# Substitutions in a minibinder against a YciI family protein

The target is a YciI family protein from Paenibacillaceae, or possibly one domain of it.

Target sequence: MRFILIIKATCFSEAGVNGKRELAEAMDAFHARLAEHGVLVASERLTPSASGIRISFPAQQAEAVVQPGPFDQARDLIAAFTVIEVSDLEEAVAWAKQMPDPNGYGDGQIELRQLAGYEASVGAAAETAASPDLPVFAAKLKKDAIFFASLSI

Starting minibinder sequence: MKKISAKLKNEIVRAYFEAMLKNFKIIEKRLKKKGKSEEFIDEVENAMLRIYEAAAEEIIEELQ

The two are predicted to dock like this:
Amino acid sequence: MRFILIIKATCFSEAGVNGKRELAEAMDAFHARLAEHGVLVASERLTPSASGIRISFPAQQAEAVVQPGPFDQARDLIAAFTVIEVSDLEEAVAWAKQMPDPNGYGDGQIELRQLAGYEASVGAAAETAASPDLPVFAAKLKKDAIFFASLSI
Amino acid sequence: MKKISAKLKNEIVRAYFEAMLKNFKIIEKRLKKKGKSEEFIDEVENAMLRIYEAAAEEIIEELQ
């Protein structure tokens, strides 16, 4: 079973300031423990939304709308994520509780969500679902850092 | 009709963060002279970070 640990943005992270220097080291140590136990699939930190782009598909319009950041409502934005592969929800929660406070100074928050998997995500269009090999892609990431290069854009 | 720009919002937040760092350095030096533990000083820093973040969020909300 795969889960994502979502770290929400704050006004500090959106402004590009680091509240606690020790947090990066503590977070690296946490990810190293996940890797040692063979449960780490992927982990990345995002740049602030000022460097992001939002693409919208309004009803009534044929063309997509491209909107550069930054975006309001920092708490609705993602600052970082970690993906893990574990046996059940109880194991996922146990690992999530070991993550350092993502703010580093208190009042941080993560959201733990289960990944739907390929078959569940294409239920309405399952007949054409033979295209992406998400399991193959995810297996490649378990012991391979190449995925991180694809996020540099 | 004058919305505060995202650039100006970020500049305000950076200014608040820099003010916190200046004040914390003064407080840290005084607490070390009084023989306070590293754990106590760290908790003071954490409390200051929470307070300054909350103040920065309030200012941004008032300026929208």

All structures and effects on binding described here are estimates from a structure prediction model, and none has been measured.

## Step 1: R14D + D42G

Predicted binding is reduced by R14D + D42G. In the parent sequence, R14 on the binder's first helix lies against target A15 and hydrogen-bonds to its backbone. D42, on the second helix, forms a salt bridge with target K20, though it also sits near the like-charged E22. Aspartate cannot replace arginine as a hydrogen-bond donor, and glycine both removes a charge and tends to loosen a helix. The variant cannot be placed reliably on the target, and either substitution could be responsible.

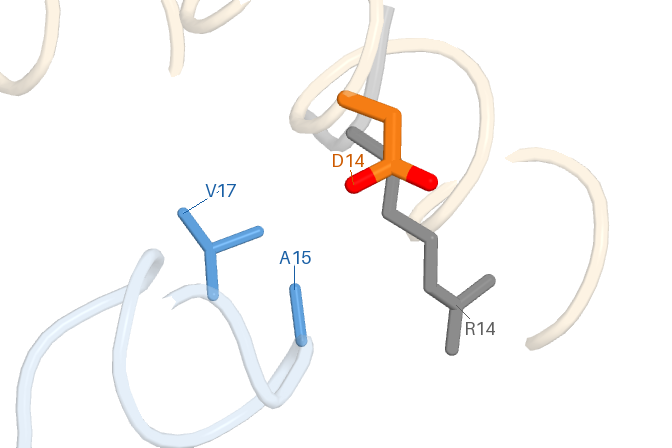
R14D is shown near target A15 and V17, with the old side chain in gray, the new one in orange and the target's residues in blue. Each close-up shows one of several predicted models, with close polar atoms joined by dashes; the description keeps to bonds found in a majority of the models.

## Step 2: L49E

With L49E, predicted affinity falls. The leucine, in the binder's second helix, rests against target G19, K20 and Y105. No dependable binding position emerges for the glutamate variant, but the result suggests that nonpolar contact here is worth more than a possible charge pairing with K20.

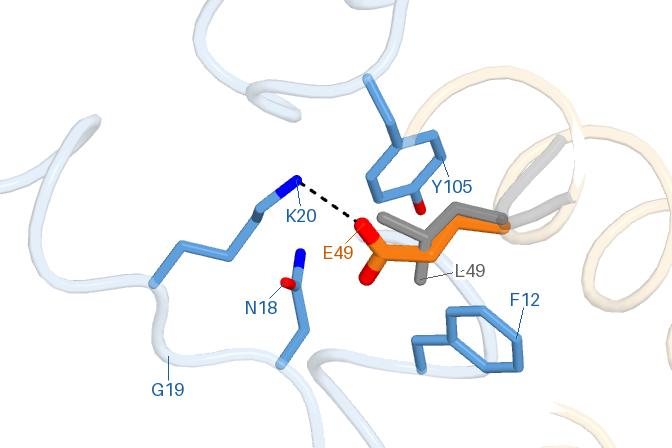
L49E is shown with target F12, N18, G19, K20 and Y105.

## Step 3: F17D

F17D is predicted to be severely damaging. The phenylalanine extends from the binder's first helix to cover target F12, V17, N18 and G19. Aspartate is much smaller and costly to withdraw from water, so it probably suits this largely nonpolar patch poorly. The variant's placement is too uncertain to assign new contacts.

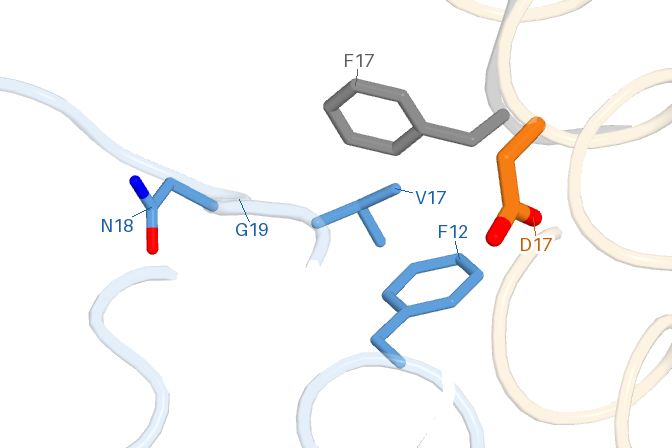
F17D is shown with target F12, V17, N18 and G19, with the variant superimposed on the parent's pose.

## Step 4: F17Y

F17Y leaves predicted binding essentially unchanged. Tyrosine keeps the contacts with target F12 and V17 but not those with N18 and G19, while binder E53 gains a salt bridge with target R75. Together with F17D, this suggests that the aromatic ring is the useful feature and an added hydroxyl is acceptable. The starting sequence remains the parent.

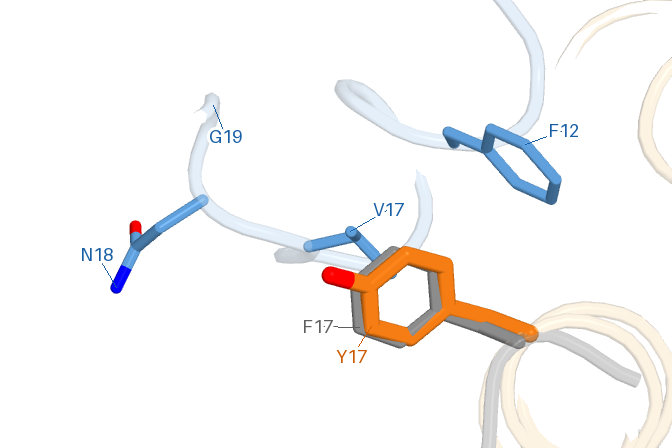
F17Y is shown with target F12, V17, N18 and G19.

## Step 5: E53T

The E53T variant scores below the parent sequence in predicted binding. From the binder's second helix, E53 reaches target T10, C11, F12 and Y105, and hydrogen-bonds to Y105. The short, branched threonine probably cannot span the same distance, although the modelled complex is too uncertain to confirm this.

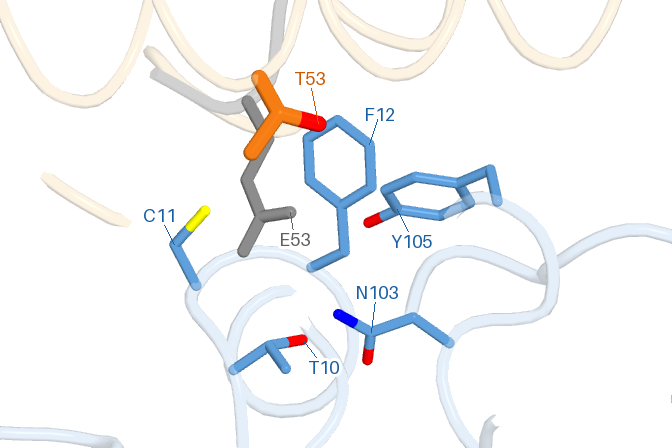
E53T is shown with target T10, C11, F12, N103 and Y105.

## Step 6: F17Y + R50W

Predicted binding is improved by F17Y + R50W. Binder R50 lies along the target loop of Y105, G106 and D107, donating a hydrogen bond to the Y105 backbone. Tryptophan instead packs against Y105 and G106 and hydrogen-bonds to D107, while binder Y17 again meets target F12 and V17.

Elsewhere, binder A6 and K7 reach target F71 and P70 respectively, binder E53 exchanges packing for a hydrogen bond at target T10, and binder L49 leaves target G19. Because F17Y alone is neutral, the gain probably comes from tryptophan, which offers the loop both a broad, flat surface and a donor. Both substitutions enter the parent sequence.

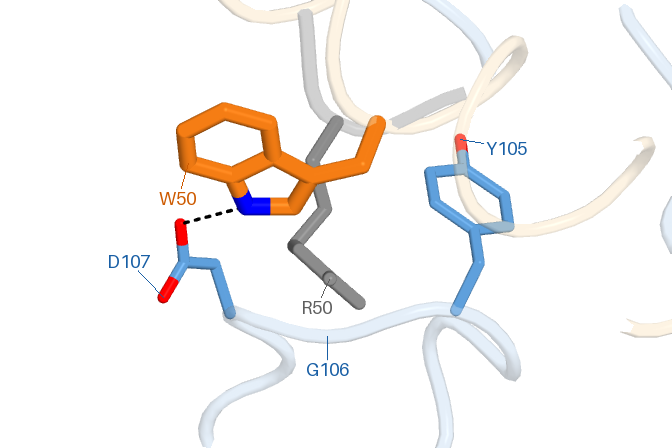
R50W is shown with target Y105, G106 and D107.

## Step 7: V13S

Predicted affinity rises with V13S. The valine, in the binder's first helix, touches target C11, F12 and A15, whereas serine touches only C11. Meanwhile binder Y16 comes to rest on target F12, and binder A6 on target D72. The smaller side chain may let the helix settle more closely, so that its neighbours more than repay the lost contacts. V13S is carried forward.

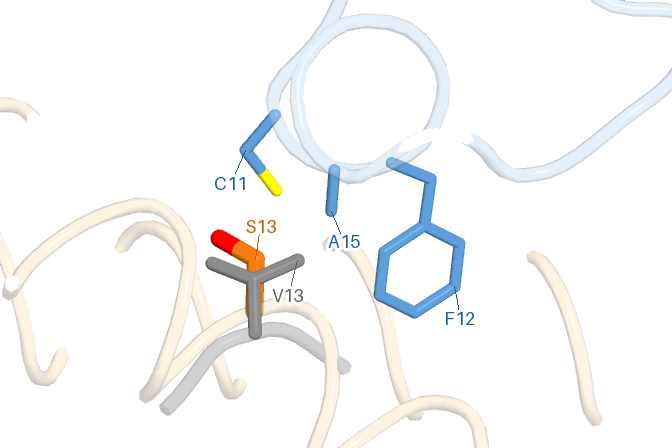
V13S is shown with target C11, F12 and A15.

## Step 8: W50K

W50K sharply reduces predicted binding. Lysine forms a salt bridge with target D107 but gives up the tryptophan's packing along Y105, G106 and D107. The binder also loses the contact of Y16 with target F12, and the hydrogen bonds from its N10 and E53 to the backbones of target E14 and F12 respectively. A charge pair is apparently a poor exchange for covering this loop.

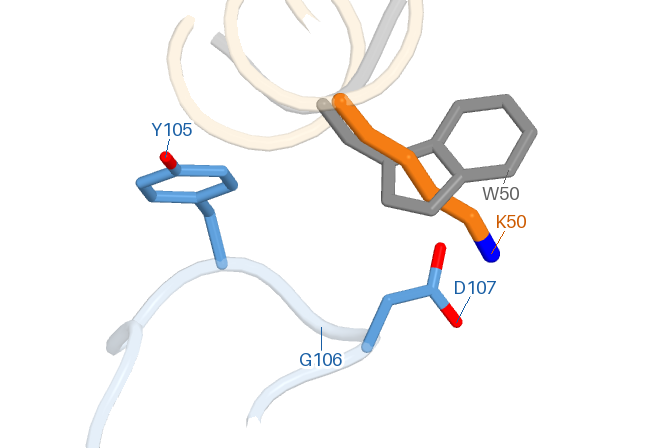
W50K is shown with target Y105, G106 and D107.

## Step 9: Y17F + W50H

Y17F + W50H scores far below the parent sequence in predicted binding. Phenylalanine retains the contacts with target F12 and V17. Histidine still touches and hydrogen-bonds to target D107, but no longer covers Y105 or G106. Binder N10, Y16 and E53 lose the same interactions as with W50K, despite new contacts from binder L49 to target K20 and from E53 to target R75. Since the two rings at position 17 were earlier interchangeable, W50H is the likelier cause, though it is not tested alone.

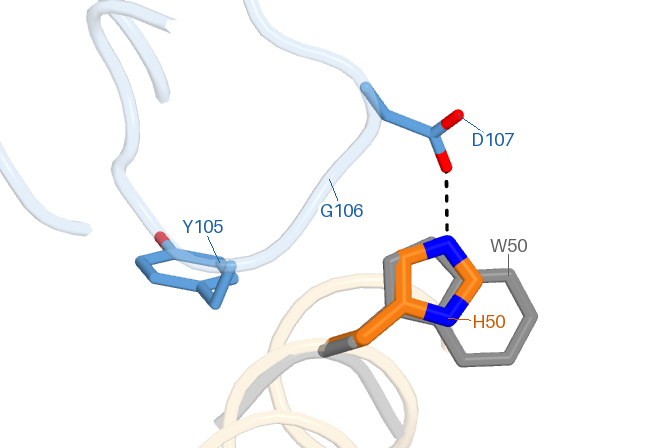
W50H is shown with target Y105, G106 and D107.

## Step 10: Y16K + L49I

Predicted affinity falls steeply with Y16K + L49I. Binder Y16 rests on target F12, whereas lysine finds no stable partner. Isoleucine keeps the leucine's contact with target Y105 and adds one with F12, yet binder E53 loses its hydrogen bonds to target N103 and the F12 backbone. Removing an aromatic contact could explain the decline, as could crowding by the branched isoleucine, and the two cannot be separated.

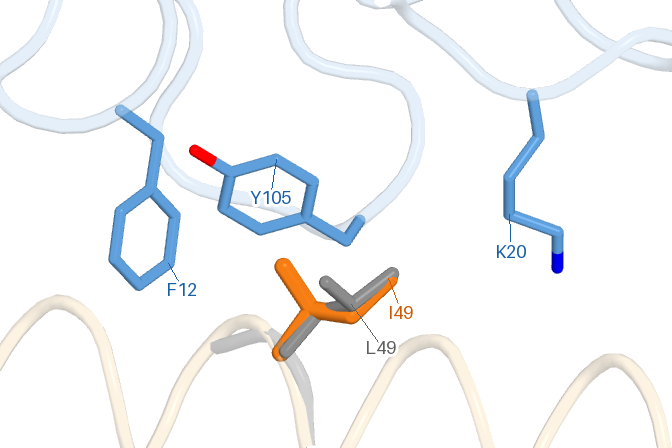
L49I is shown with target F12, K20 and Y105.

## Step 11: K7E

K7E is predicted to be damaging in this parent sequence. The lysine, early in the binder's first helix, only grazes target P70, while glutamate packs against it. Further along, binder N10 loses its hydrogen bond to the target E14 backbone and binder Y16 leaves target F12. The local contact does not explain the decline, which may reflect a small shift of the helix.

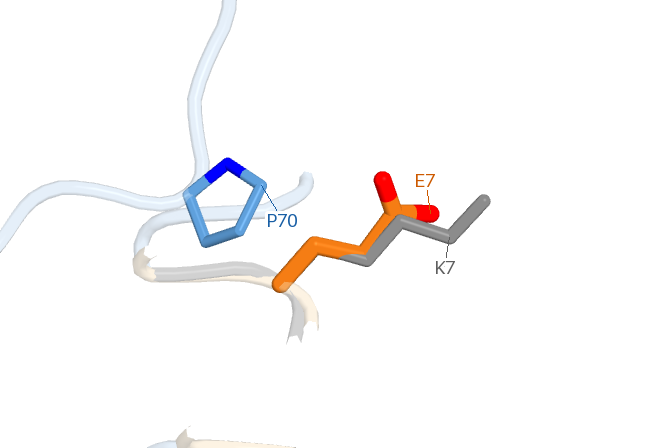
K7E is shown with target P70.

## Step 12: A6M

A large loss of predicted affinity follows A6M. Both alanine and methionine contact the target loop at P70, F71 and D72, so the extra bulk finds no new partner. Binder E53 gains a salt bridge with target R75 but loses its hydrogen bond to T10, and binder N10 and Y16 again lose their hold on target E14 and F12. Methionine plausibly props the first helix away from a surface that alanine fits closely.

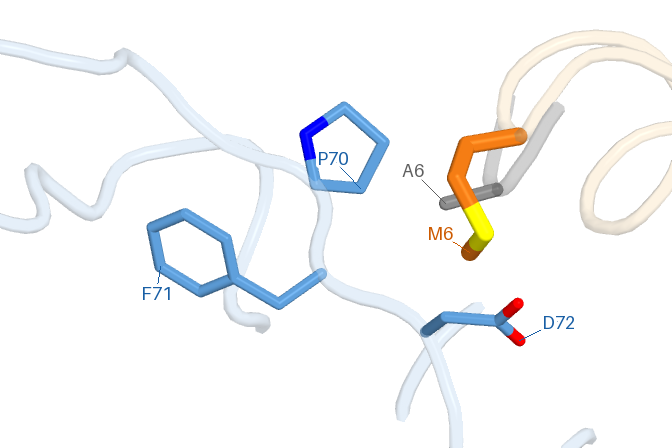
A6M is shown with target P70, F71 and D72.

## Step 13: N10V

N10V is predicted to be advantageous. The asparagine, on the binder's first helix, hydrogen-bonds to the backbone of target E14. Valine gives this up and packs against target P70, while binder Y52 gains contact with target F12. A nonpolar side chain against the proline ring may provide a steadier fit than a hydrogen bond that several earlier variants lose. N10V joins the parent sequence.

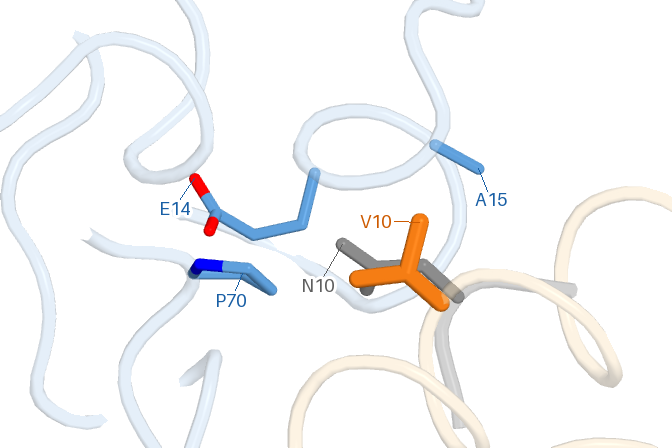
N10V is shown with target E14, A15 and P70.

## Step 14: E53N

Predicted binding is greatly reduced by E53N. Binder E53 now hydrogen-bonds to target T10, N103, Y105 and the F12 backbone, and packs against C11, F12 and Y105. Asparagine keeps only the packing on F12 and Y105. Binder L49 and Y52 also lose target F12, and binder W50 loses its packing on target D107. As with threonine, a shorter, neutral side chain seems unable to replace a carboxylate that reaches several donors.

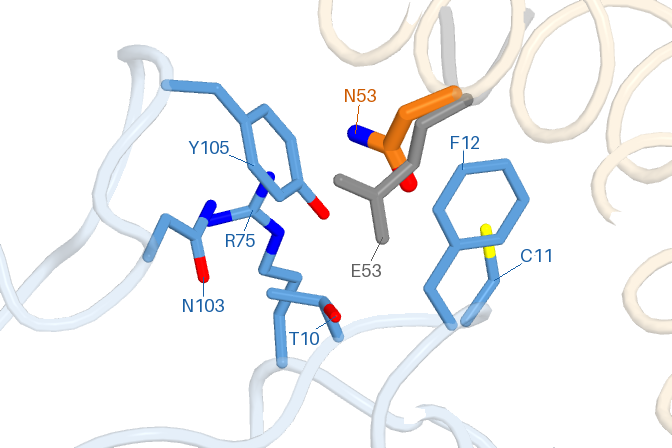
E53N is shown with target T10, C11, F12, R75, N103 and Y105.

## Step 15: N46D

N46D is predicted to be tolerated, without a clear gain. On the binder's second helix, the hydrogen bond to target K20 becomes a salt bridge, and packing against target Y105 persists. The two side chains have similar shapes, and the added attraction may be offset by competition from water. The parent sequence keeps N46.

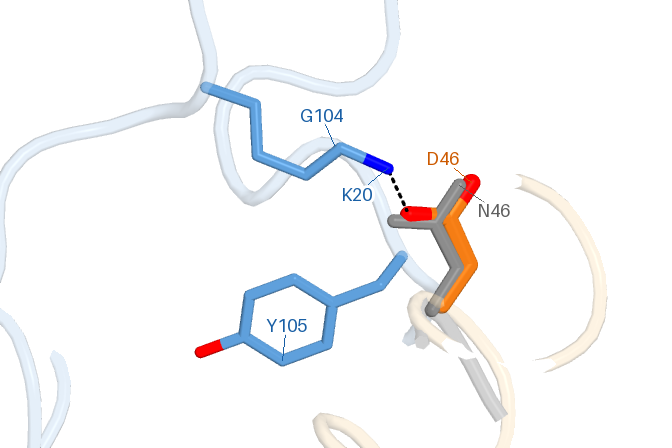
N46D is shown with target K20, G104 and Y105.

## Step 16: F40E + N46D

Predicted affinity holds about level with F40E + N46D. Binder D46 again pairs with target K20 and touches Y105. Position 40, in the second helix, makes no lasting contact with the target as either phenylalanine or glutamate, which probably explains why so large a chemical change matters so little. Neither substitution is retained.

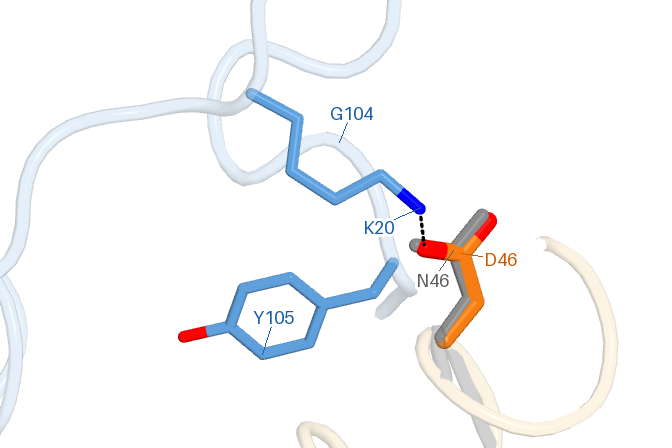
N46D, from the paired substitution, is shown with target K20, G104 and Y105.

## Step 17: K7E

Repeated in the parent sequence that carries V10, K7E leaves predicted binding about the same. Lysine and glutamate both pack against target P70, presumably through their methylene groups. The earlier penalty may have depended on the hydrogen bond from binder N10, which is no longer there to lose. K7 stays.

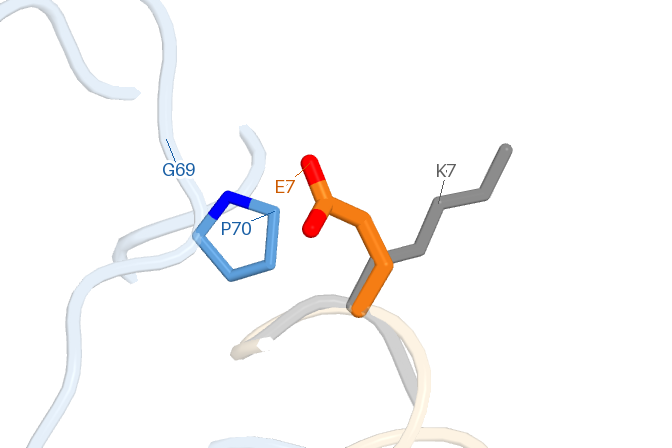
K7E is shown with target G69 and P70.

## Step 18: R14K

R14K makes no appreciable difference to predicted binding. Lysine preserves the packing against target A15 but drops the hydrogen bond to its backbone. That bond therefore appears dispensable when a long, positive side chain remains. The parent sequence keeps R14.

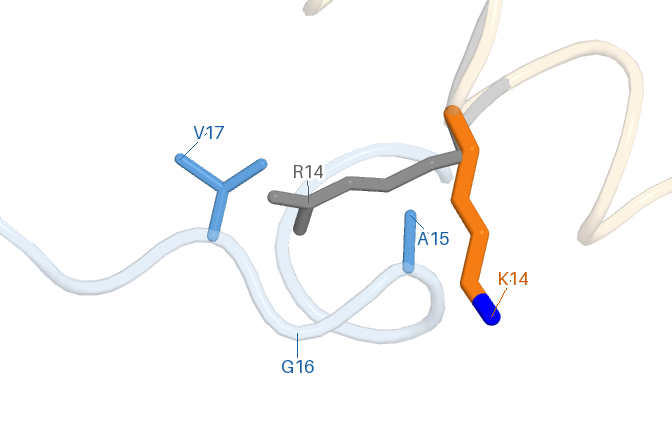
R14K is shown with target A15, G16 and V17.

## Step 19: K7S + E45Y

With K7S + E45Y, predicted binding is reduced. Serine makes only marginal contact with target P70, against which the lysine packs. On the binder's second helix, tyrosine still lies against target K20 but cannot form the glutamate's salt bridge. Each substitution weakens an interaction, so the loss cannot be assigned to either alone.

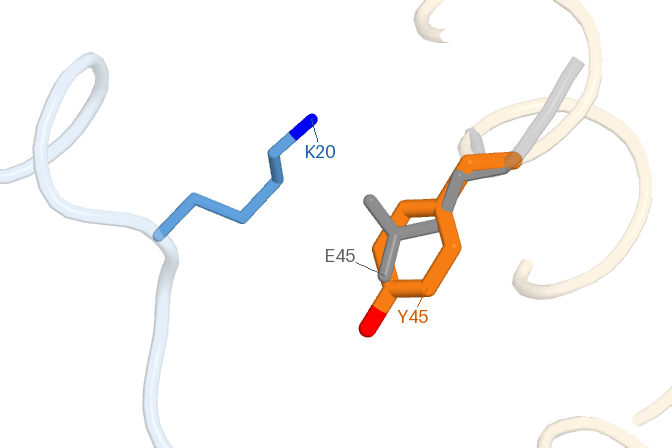
E45Y is shown with target K20.

## The resulting design

The best design is the parent sequence established in step 13, carrying N10V + V13S + F17Y + R50W. Its predicted binding is far better than that of the starting sequence, and its interface is modelled with confidence.

Final sequence: MKKISAKLKVEISRAYYEAMLKNFKIIEKRLKKKGKSEEFIDEVENAMLWIYEAAAEEIIEELQ

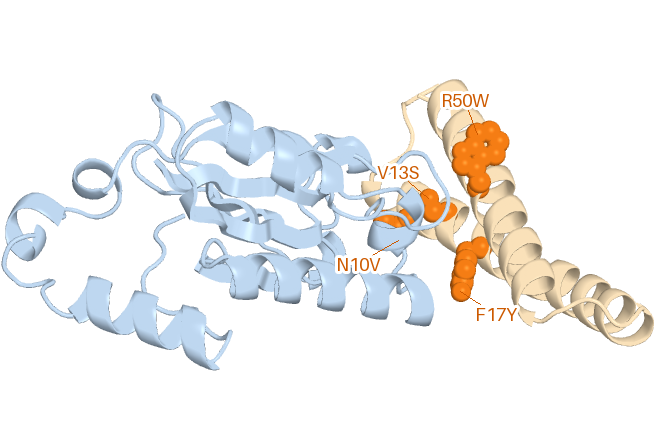
The final complex is shown with the target in pale blue, the binder in pale orange and the side chains that differ from the start as orange spheres.

## What the target asks of a binder

The predictions favor an interface centred on target F12 and Y105. Binder E53 sits between them, and its long, acidic side chain supports a network of hydrogen bonds that threonine and asparagine seem unable to replace. Position 50 favors tryptophan, which covers the target's Y105 to D107 loop, whereas an interaction with D107 alone appears insufficient. Around target F12, the preferred arrangement has phenylalanine or tyrosine at binder position 17 and leucine at 49, supported by Y16 and Y52.

Along the first helix, the predictions favor compact side chains: alanine at 6 and valine at 10 against the target's P70 loop, and serine at 13 beside target C11. At the margins, binder K9, E45 and E57 pair with target D72, K20 and R75 respectively, although none is tested alone. Position 14 accepts arginine or lysine, 46 accepts asparagine or aspartate, 40 accepts glutamate, and 7 accepts glutamate in the final background.

The changes to avoid, according to the predictions, are an acidic side chain at 17 or 49, added bulk at 6, a shorter side chain at 53 and a smaller replacement for the tryptophan at 50.